Student: The target is ring-1,2-phenylacetyl-CoA epoxidase subunit PaaA from Actinoplanes.

Target sequence: MTFDESIARDQRIEPADDMPEGYRRTMVRQIAQHAHSEIIGMQPEGDWITRAPTLRRKAILLAKVQDEAGHGLYLYSAAETLGADRGDLTRRLIEGQQKYSSIFNYPTRSFADVGVIGWLVDGAAICNQVPLCRSSYGPYARAMIRICKEESFHQRQGYELLITMMRGTPEQRSMVQDAVDRWWWPSLMMFGPPDAASPNTAQSMAWKIKRHTNDELRQRFVDMSVPQAVSLGVTLPDAELRWNEERGHYDFGQPDWAELKRVITGDGPMNEERIRRRRAADTDGAWVREAAAAHGARLAGVA

Starting minibinder: MVDLEDENETFLEILKVMVSKFQNLPEEYLPAFSEQLASIYKLLLKLIEKAAEMGVDDETLEELYDAIDPEKIERRVEERR

The predicted pose of the binder on its target:
């Protein structure tokens, strides 16, 4: 079966199958960007593991951060089936030579941010990733199935934290509303620029790499999130937000697309700081590797 | 009023979960997360010391210390390569 026939019949493309070089490059680029997003996602929440208010909250957050690392590994493995080198991918991420989701260049200012990341950021990620379970590249689609199972659990945990805080003190409720006010628009940007400004979407959809456009996914996220916001008792920071009976969807305002462009080109609120931390991380963690090397030398009888 | 055995078991159960998650960190985690890893390691040491103060048995304490031992973590990472 030819590549074109496989795509037309909705058959998965496997590593041994023939494929256009353009398809292979697009898939490697998309998988790598996705893997780096999963790995970088550890930074905003990782800072809160030791700062979480209870032992149970520390444990939940540590488990989530570990799962995000595992998602990156699933995706690195998928990229390797297309010829990517894991060492090179890791080096490029640390050196700031690879793009990743804009969302991971925003600051986490309170523990309410951890809850809103679970609710809105992971919610947006789920909206993006569920259709990718049907992506045309088999290794990628299979990785997405595993990732989506874990993401649903993390989204629920984030939303439950927000429920707890909204039942708490006025200060806790204010922290939640502040976090919602800061994370709502960046979460909508996770779907990418408008379709009119997205020149590669047509080809990606023709190859069945993507199943939906950016605007379709953004609409789906808004439609899902508004009832959840109402149930939670928070106000979404969008004056244009309203149910449109004729469309059967919520009308909503537009993200600041100039801000999205600034963030993806390196000029967002946390871009430089997070690159600096990644570049320093190998040195800051060297004691772990040095201790292991010294132990190995003793076992080999050199001491 | 509070059952110390129930408190000890709840604390120990949560600590064991945290230790297990830390023990299973992949190599790719270390380069991007080393600063947080060092902080988490120090936290886990303090929590294991607290478990000792609460009367957790020596065999369990040794298992917890071993699970977060940098040398054992490095050996596990090498075995996965």
């Amino acid at each position: 079966m030819t590549f074109d026939e496989s795509i037309a019949r909705d058959q998965r493309i496997e590593p041994a199958d023939d494929m256009p070089e353009g398809y292979r490059r697009t898939m490697v680029r998309q998988i790598a960007q996705h893997a780096h997003s999963e790995i970088i996602g550890m930074q905003p929440e990782g800072d809160w593991i030791t700062r979480a208010p209870t032992l149970r909250r520390k444990a939940i957050l540590l488990a989530k951060v570990q799962d995000e690392a595992g998602h990156g590994l699933y995706l690195y493995s998928a990229a390797e089936t297309l010829g990517a080198d894991r060492g090179d991918l890791t080096r490029r991420l640390i050196e700031g030579q690879q793009k990743y989701s804009s969302i991971f260049n925003y600051p986490t200012r309170s523990f309410a941010d951890v809850g809103v990341i679970g609710w809105l950021v992971d919610g947006a990620a789920i909206c993006n990733q569920v259709p990718l379970c049907r992506s045309s590249y088999g290794p990628y689609a299979r990785a997405m199935i595993r990732i989506c199972k874990e993401e649903s659990f993390h989204q629920r945990q984030g939303y439950e934290l927000l429920i707890t805080m909204m039942r708490g003190t006025p200060e806790q409720r204010s922290m939640v509303q502040d976090a919602v006010d800061r994370w709502w628009w960046p979460s909508l940007m996770m779907f990418g620029p408008p379709d009119a400004a997205s020149p590669n979407t047509a080809q990606s959809m023709a190859w069945k790499i993507k199943r939906h456009t950016n605007d379709e996914l953004r609409q789906r996220f808004v439609d899902m999130s508004v009832p959840q916001a109402v149930s939670l008792g928070v106000t979404l920071p969008d004056a244009e937000l309203r149910w449109n009976e004729e469309r059967g969807h919520y009308d909503f305002g537009q993200p600041d697309w100039a801000e999205l462009k600034r963030v993806i080109t390196g000029d967002g609120p946390m871009n430089e700081e997070r690159i600096r931390r990644r570049r320093a991380a190998d040195t800051d963690g060297a004691w772990v590797r040095e201790a292991a090397a010294a132990h190995g030398a003793r076992l080999a009888g050199v001491a | 009023m509070v059952d110390l055995e129930d408190e000890n078991e709840t604390f120990l159960e949560i600590l064991k979960v945290m230790v297990s998650k830390f023990q299973n960190l992949p190599e790719e985690y270390l380069p991007a997360f080393s600063e947080q890893l060092a902080s988490i390691y120090k936290l886990l040491l303090k929590l294991i010391e607290k478990a000792a103060e609460m009367g957790v048995d020596d065999e369990t304490l040794e298992e917890l210390y071993d699970a977060i031992d940098p040398e054992k973590i490095e050996r596990r990472v090498e075995e996965r390569r």

All structures and binding effects here are computed, not measured.

The first mutant has isoleucine in place of Lys21, phenylalanine in place of Tyr29 and threonine in place of Gln36. On the target, Lys21 touches Leu62, Ala63 and Gln66, Tyr29 meets Ala69, and Gln36 hydrogen-bonds to Asp47. Would it be preferred over the starting template?

Tutor: No, neither is predicted to bind better. The binder shifts and Phe29 reaches additional target residues, including Leu73 and Tyr76, but the Asp47 bond disappears, perhaps cancelling any gain.

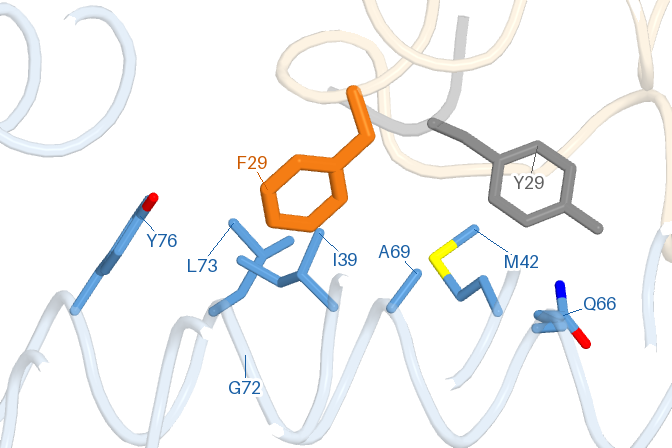
Phenylalanine (orange) in place of Tyr29 (gray), with target residues including Ala69, Leu73 and Tyr76 in blue. The close-ups each come from a single predicted structure, whose polar contacts are dashed; only those that persist from model to model count as bonds in the text.

Student: Explain what threonine in place of Glu9, a loop residue without a stable contact, does to binding.

Tutor: It enhances predicted binding and becomes the template. Thr9 and the binder's Leu4 gain backbone hydrogen bonds to target Arg56, and Leu4 settles against target Ala59 and Ile60, which probably anchors the loop.

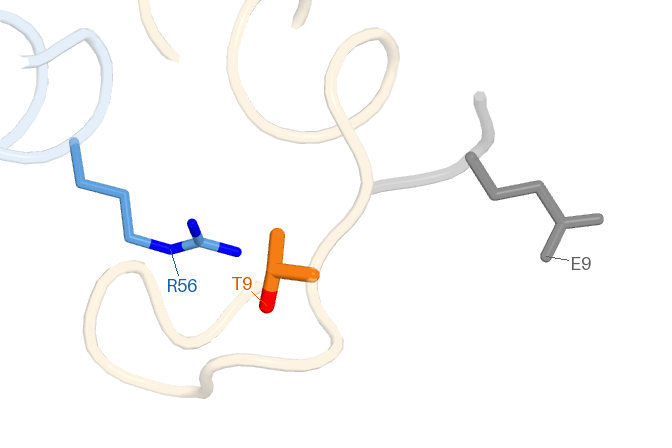
Threonine in place of Glu9 beside target Arg56, with the old binder overlaid on the new pose.

Student: Ala38 rests on target Trp287, and Leu43 on target Thr50 and Lys58. Do isoleucine in place of Ala38 and threonine in place of Leu43 reduce the hold?

Tutor: Yes, the modelled hold is greatly reduced. Ile38 adds target Val288, but Thr43 hardly reaches its partners. Lost hydrophobic packing at 43 or crowding at 38 could be responsible.

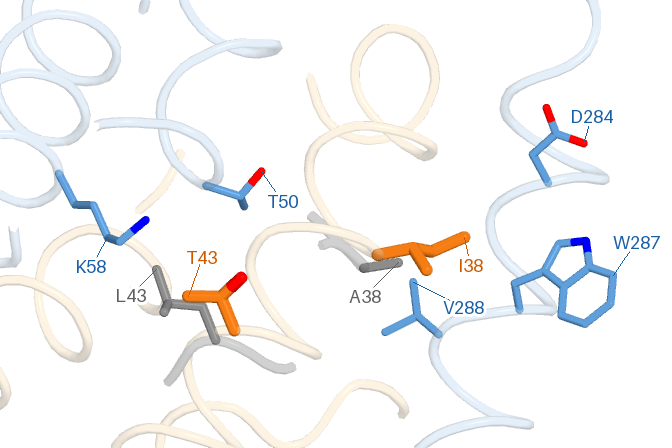
Isoleucine in place of Ala38 and threonine in place of Leu43, with target Thr50, Lys58, Trp287 and Val288.

Student: Glu5 lies near the like-charged target Glu160, and Asp6 makes a backbone hydrogen bond to target Arg56. Would aspartate in place of Glu5 and isoleucine in place of Asp6 hurt the grip?

Tutor: Yes, they should weaken predicted binding. Neither new residue keeps a contact, and the binder's Leu4 lets go too, suggesting a loosened loop.

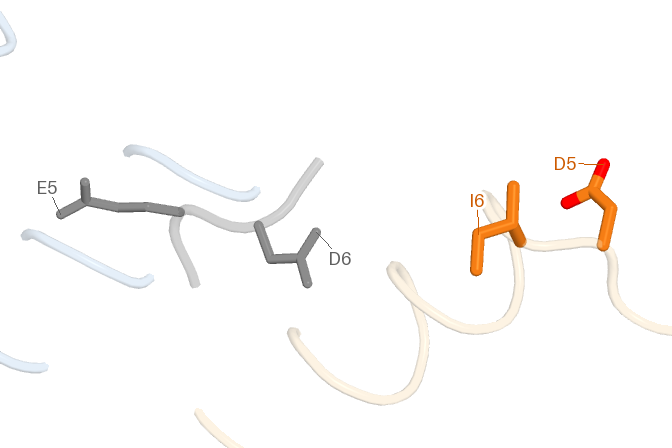
Aspartate in place of Glu5 and isoleucine in place of Asp6, with the old binder overlaid on the new pose.

Student: Met18, in the first helix, nestles among target Leu55, Lys58, Ala59 and Leu62. Would valine in its place be preferred?

Tutor: No, the template is predicted to bind far better. The mutant cannot be placed reliably on the target. Short, branched valine probably cannot fill methionine's space, and it suits helices less well.

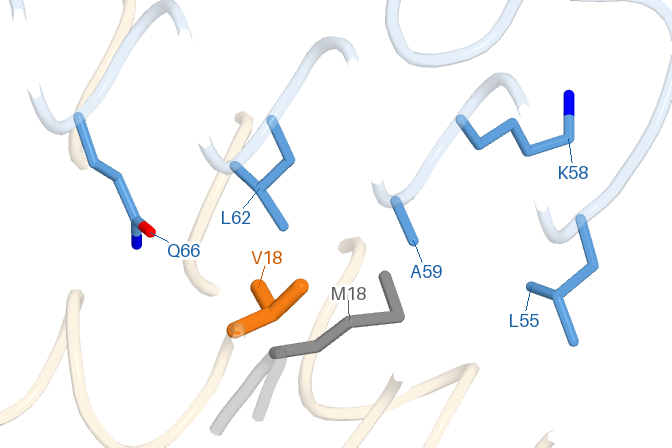
Valine in place of Met18, with target Leu55, Lys58, Ala59 and Leu62.

Student: Asn24 makes a backbone hydrogen bond to target Gln66. Explain what threonine in its place does.

Tutor: It leaves computed binding about the same, so the template stays. Thr24 also hydrogen-bonds to Gln66, apparently an even exchange.

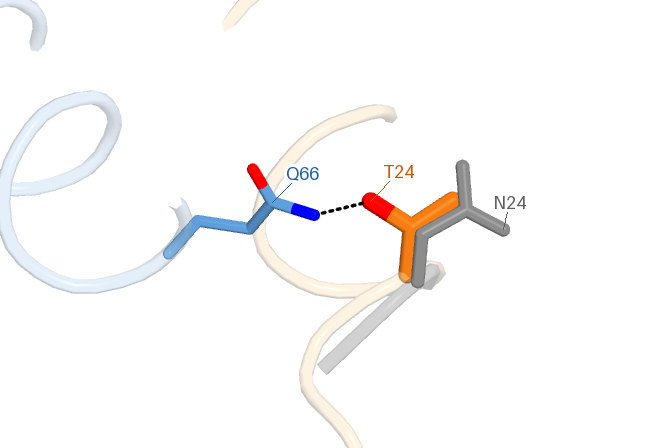
Threonine in place of Asn24, beside target Gln66.

Student: Does valine in place of Thr9, with its backbone bond to target Arg56, reduce the hold?

Tutor: Yes, the predicted hold is reduced, and Val9 has no lasting contact. Valine has threonine's shape without the hydroxyl, so that group may help arrange the loop.

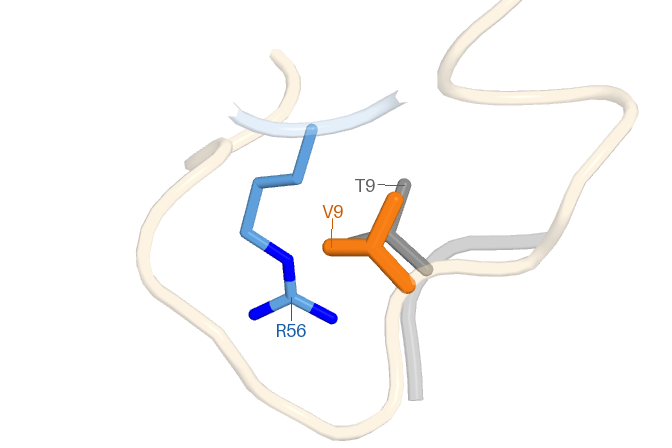
Valine in place of Thr9, near target Arg56.

Student: Phe22 grazes target Leu62, and Leu25 lies against target Gln66. Would methionine in place of Phe22 and arginine in place of Leu25 hurt the grip?

Tutor: Yes, modelled binding weakens sharply. Both new residues touch those partners, but the binder shifts, and its Lys21 and Asn24 lose contacts with Gln66. That displacement may be the cost.

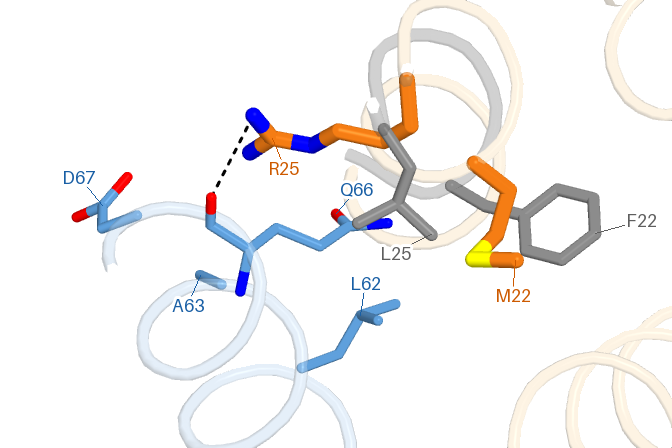
Arginine in place of Leu25 and methionine in place of Phe22, with target Leu62 and Gln66.

Student: Pro26 sits on target Ala69 and Leu73, while Glu71 brushes target Ala292. Would tyrosine in place of each be preferred?

Tutor: Yes, this mutant is predicted to bind far better and becomes the template. Tyr26 meets a different patch, target Val288, and the binder's Leu30 gains target Ile39. Tyr71 still only brushes Ala292, so repacking around 26 is plausible, though neither substitution is tested alone.

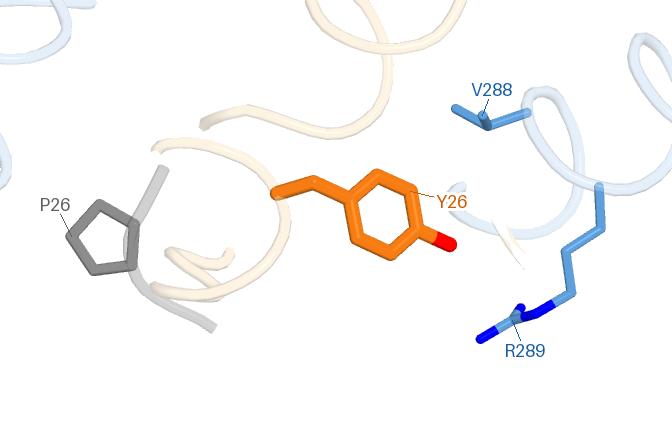
Tyrosine in place of Pro26 near target Val288 and Arg289, with the old binder overlaid on the new pose.

Student: Glu28 contacts target Gln66 and Leu73; Glu35 pairs with target Arg277 but lies near target Asp284. Explain what asparagine in place of Glu28 and arginine in place of Glu35 do.

Tutor: They leave predicted binding essentially unchanged and are not kept. Asn28 retains Leu73, and Arg35 pairs with Asp284, seemingly trading one salt bridge for another.

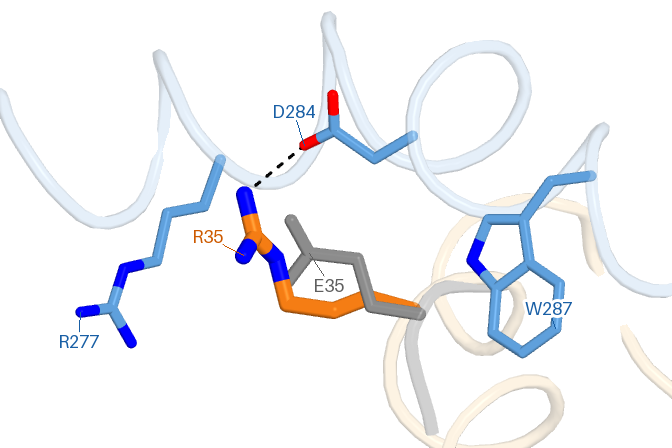
Arginine in place of Glu35, with target Arg277, Asp284 and Trp287.

Student: Ala32 touches target Arg278, while Ser39 and Tyr71 skim target Thr50 and Ala292, respectively. Do isoleucine in place of Ala32, arginine in place of Ser39 and glutamate in place of Tyr71 reduce the hold?

Tutor: No, the computed hold becomes firmer, making this the template. Ile32 adds target Ile39, and Arg39 forms a salt bridge with target Asp47 despite the target's nearby Arg277. Either could help; Glu71 makes no stable contact.

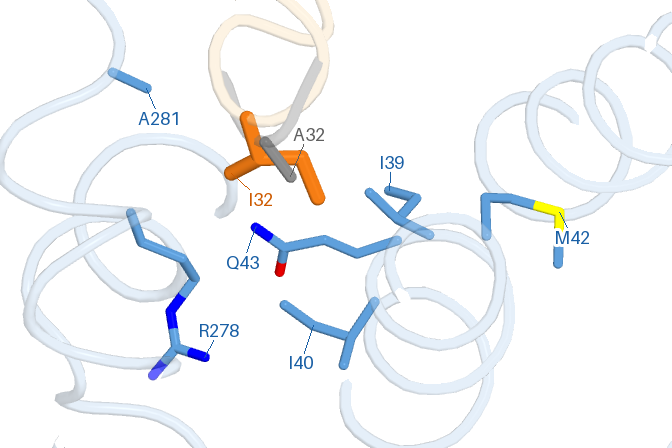
Isoleucine in place of Ala32, with target Ile39 and Arg278.

Student: Asp6 bonds to target Arg56, Lys21 lies along target Leu62, Ala63 and Gln66, and Pro31 grazes target Ile94. Would glutamate in place of Asp6, threonine in place of Lys21 and isoleucine in place of Pro31 hurt the grip?

Tutor: Yes, binding is expected to weaken. Thr21 keeps its partners and Ile31 rests on target Ile94 and Asp282, but the binder's Glu6 and Leu4 lose contact. Both mutants replacing Asp6 release Leu4, suggesting that aspartate supports the loop.

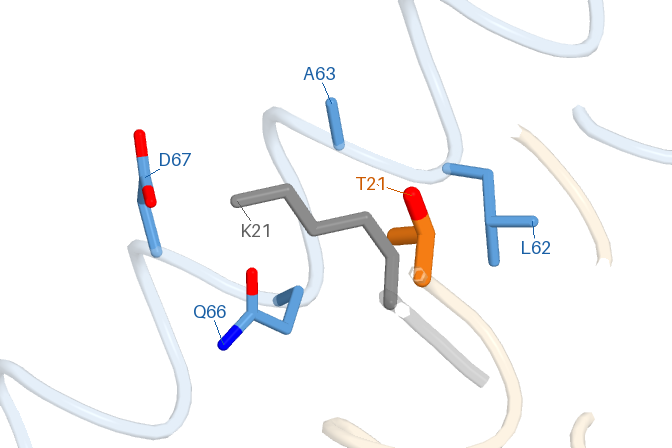
Threonine in place of Lys21, with target Leu62, Ala63 and Gln66.

Student: Gln36 hydrogen-bonds to target Asp47 and the backbone of target Gln43; Leu47 touches target Leu55. Would valine in place of Gln36 and phenylalanine in place of Leu47 be preferred?

Tutor: No, the template has better predicted binding. Val36 loses both hydrogen bonds, which probably outweighs Phe47 reaching target Lys58.

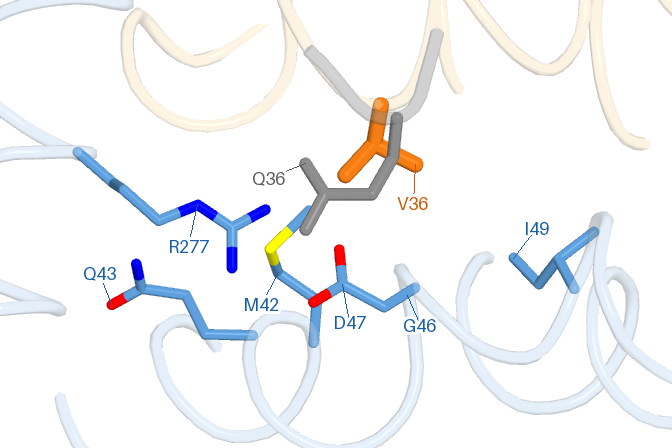
Valine in place of Gln36, with target Gln43, Gly46 and Asp47.

Student: Glu7 and Thr9 now only skim target Arg56, and Tyr29 has no regular partner. Explain what tryptophan in place of Glu7, serine in place of Thr9 and glutamate in place of Tyr29 do.

Tutor: They severely impair modelled binding. Trp7 lies on target Arg56 and Ala59, but the binder moves, losing hydrogen bonds from its Glu5 and Asp6. A disturbed loop may contribute, though no single substitution can be blamed.

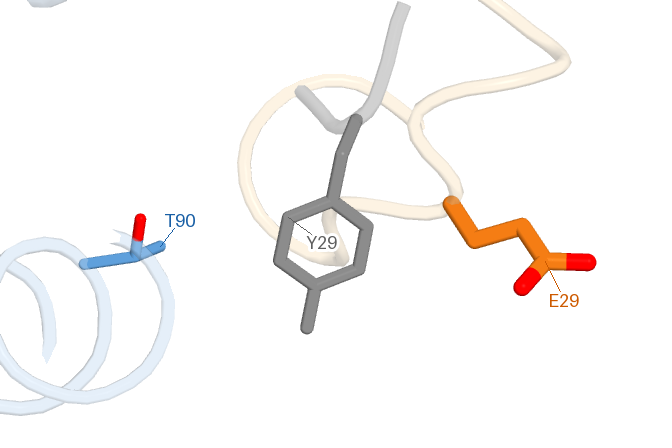
Glutamate in place of Tyr29, with target Thr90.

Student: Lys21 touches target Leu62, Ala63 and Gln66, Leu37 grazes target Val288, and Leu45 meets target His295. Do phenylalanine in place of Lys21, threonine in place of Leu37 and asparagine in place of Leu45 reduce the hold?

Tutor: Yes, the predicted hold is reduced. All three keep their partners, and Asn45 even hydrogen-bonds to His295, so these contacts do not explain the decline.

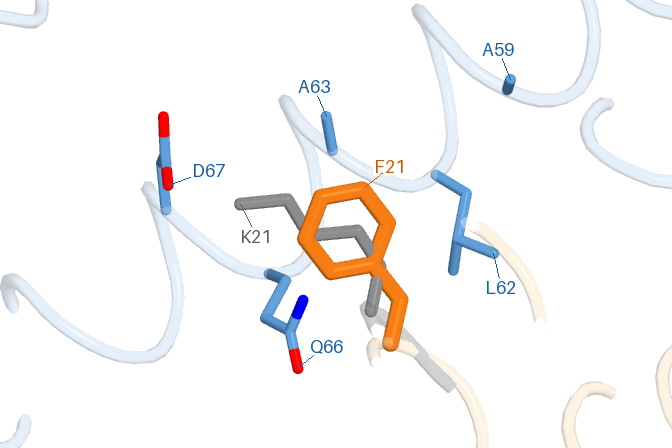
Phenylalanine in place of Lys21, with target Leu62, Ala63 and Gln66.

Student: Phe22 brushes target Leu62, Glu35 pairs with target Arg277, and Ile40 contacts target Ile49 and Leu62. Would methionine in place of Phe22, tryptophan in place of Glu35 and leucine in place of Ile40 hurt the grip?

Tutor: Yes, computed binding weakens greatly. Trp35 lies against target Asp47 and Arg277, the salt bridges from binder positions 35 and 39 vanish, and Leu40 misses Ile49. These losses may add up, although Met22 also appears in another much poorer mutant.

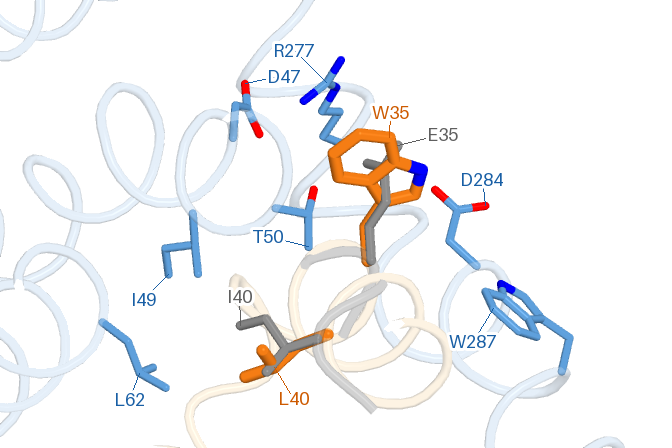
Tryptophan in place of Glu35 and leucine in place of Ile40, with target Asp47, Ile49, Leu62 and Arg277.

Student: Ile14 touches target Leu55, and Ile32 touches target Ile39 and Arg278. Would methionine in place of Ile14 and phenylalanine in place of Ile32 be preferred?

Tutor: No, neither mutant nor template is predicted to bind better, so the template stays. Met14 adds target Arg56, while Phe32 exchanges Arg278 for target Thr90, Leu93 and Ile94, apparently without net benefit.

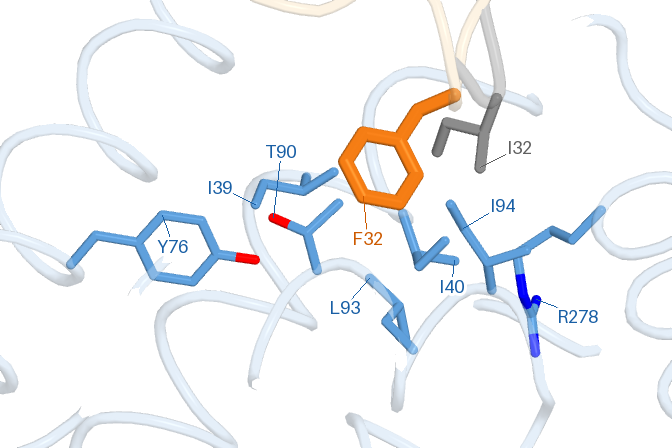
Phenylalanine in place of Ile32, with target Ile39, Thr90, Leu93, Ile94 and Arg278.

Student: Which design is best overall?

Tutor: The current template, predicted to bind far better than the start. It carries Thr9, Tyr26, Ile32 and Arg39, with position 71 back to glutamate.

Its sequence is: MVDLEDENTTFLEILKVMVSKFQNLYEEYLPIFSEQLARIYKLLLKLIEKAAEMGVDDETLEELYDAIDPEKIERRVEERR

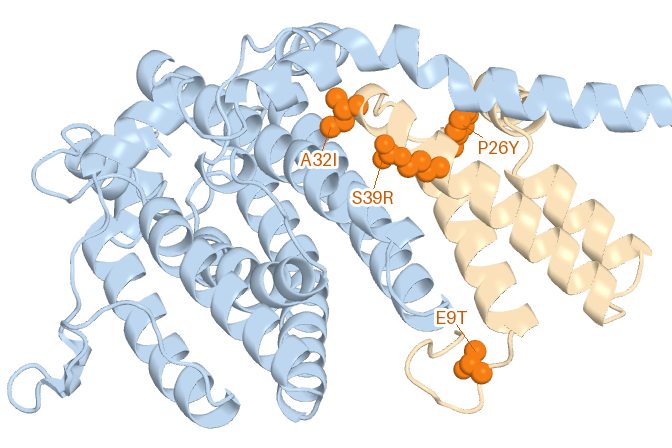
The final complex, with the target pale blue, the binder pale orange and side chains that differ from the start as orange spheres.

Student: What does this target want from a binder?

Tutor: The predictions favor hydrophobic side chains against the target surface from Ile49 to Leu62: the binder's long Met18, supported by Phe11, Ile14, Ile40, Leu43 and Leu47. They also favor a binder loop with Leu4, Asp6 and Thr9 beside target Arg56.

With less certainty, since substitutions come in groups, they favor aromatic Tyr26 against target Val288, a sizeable hydrophobic residue at 32, Gln36 and Arg39 as polar partners for target Asp47, and a salt-bridging residue of either charge at 35.

They argue against valine at 18 or 9 and, more tentatively, against replacing Asp6 or Phe22, shrinking Leu43, or putting arginine at 25 or tryptophan at 35. Extra contacts seem to bring little when existing anchors are lost.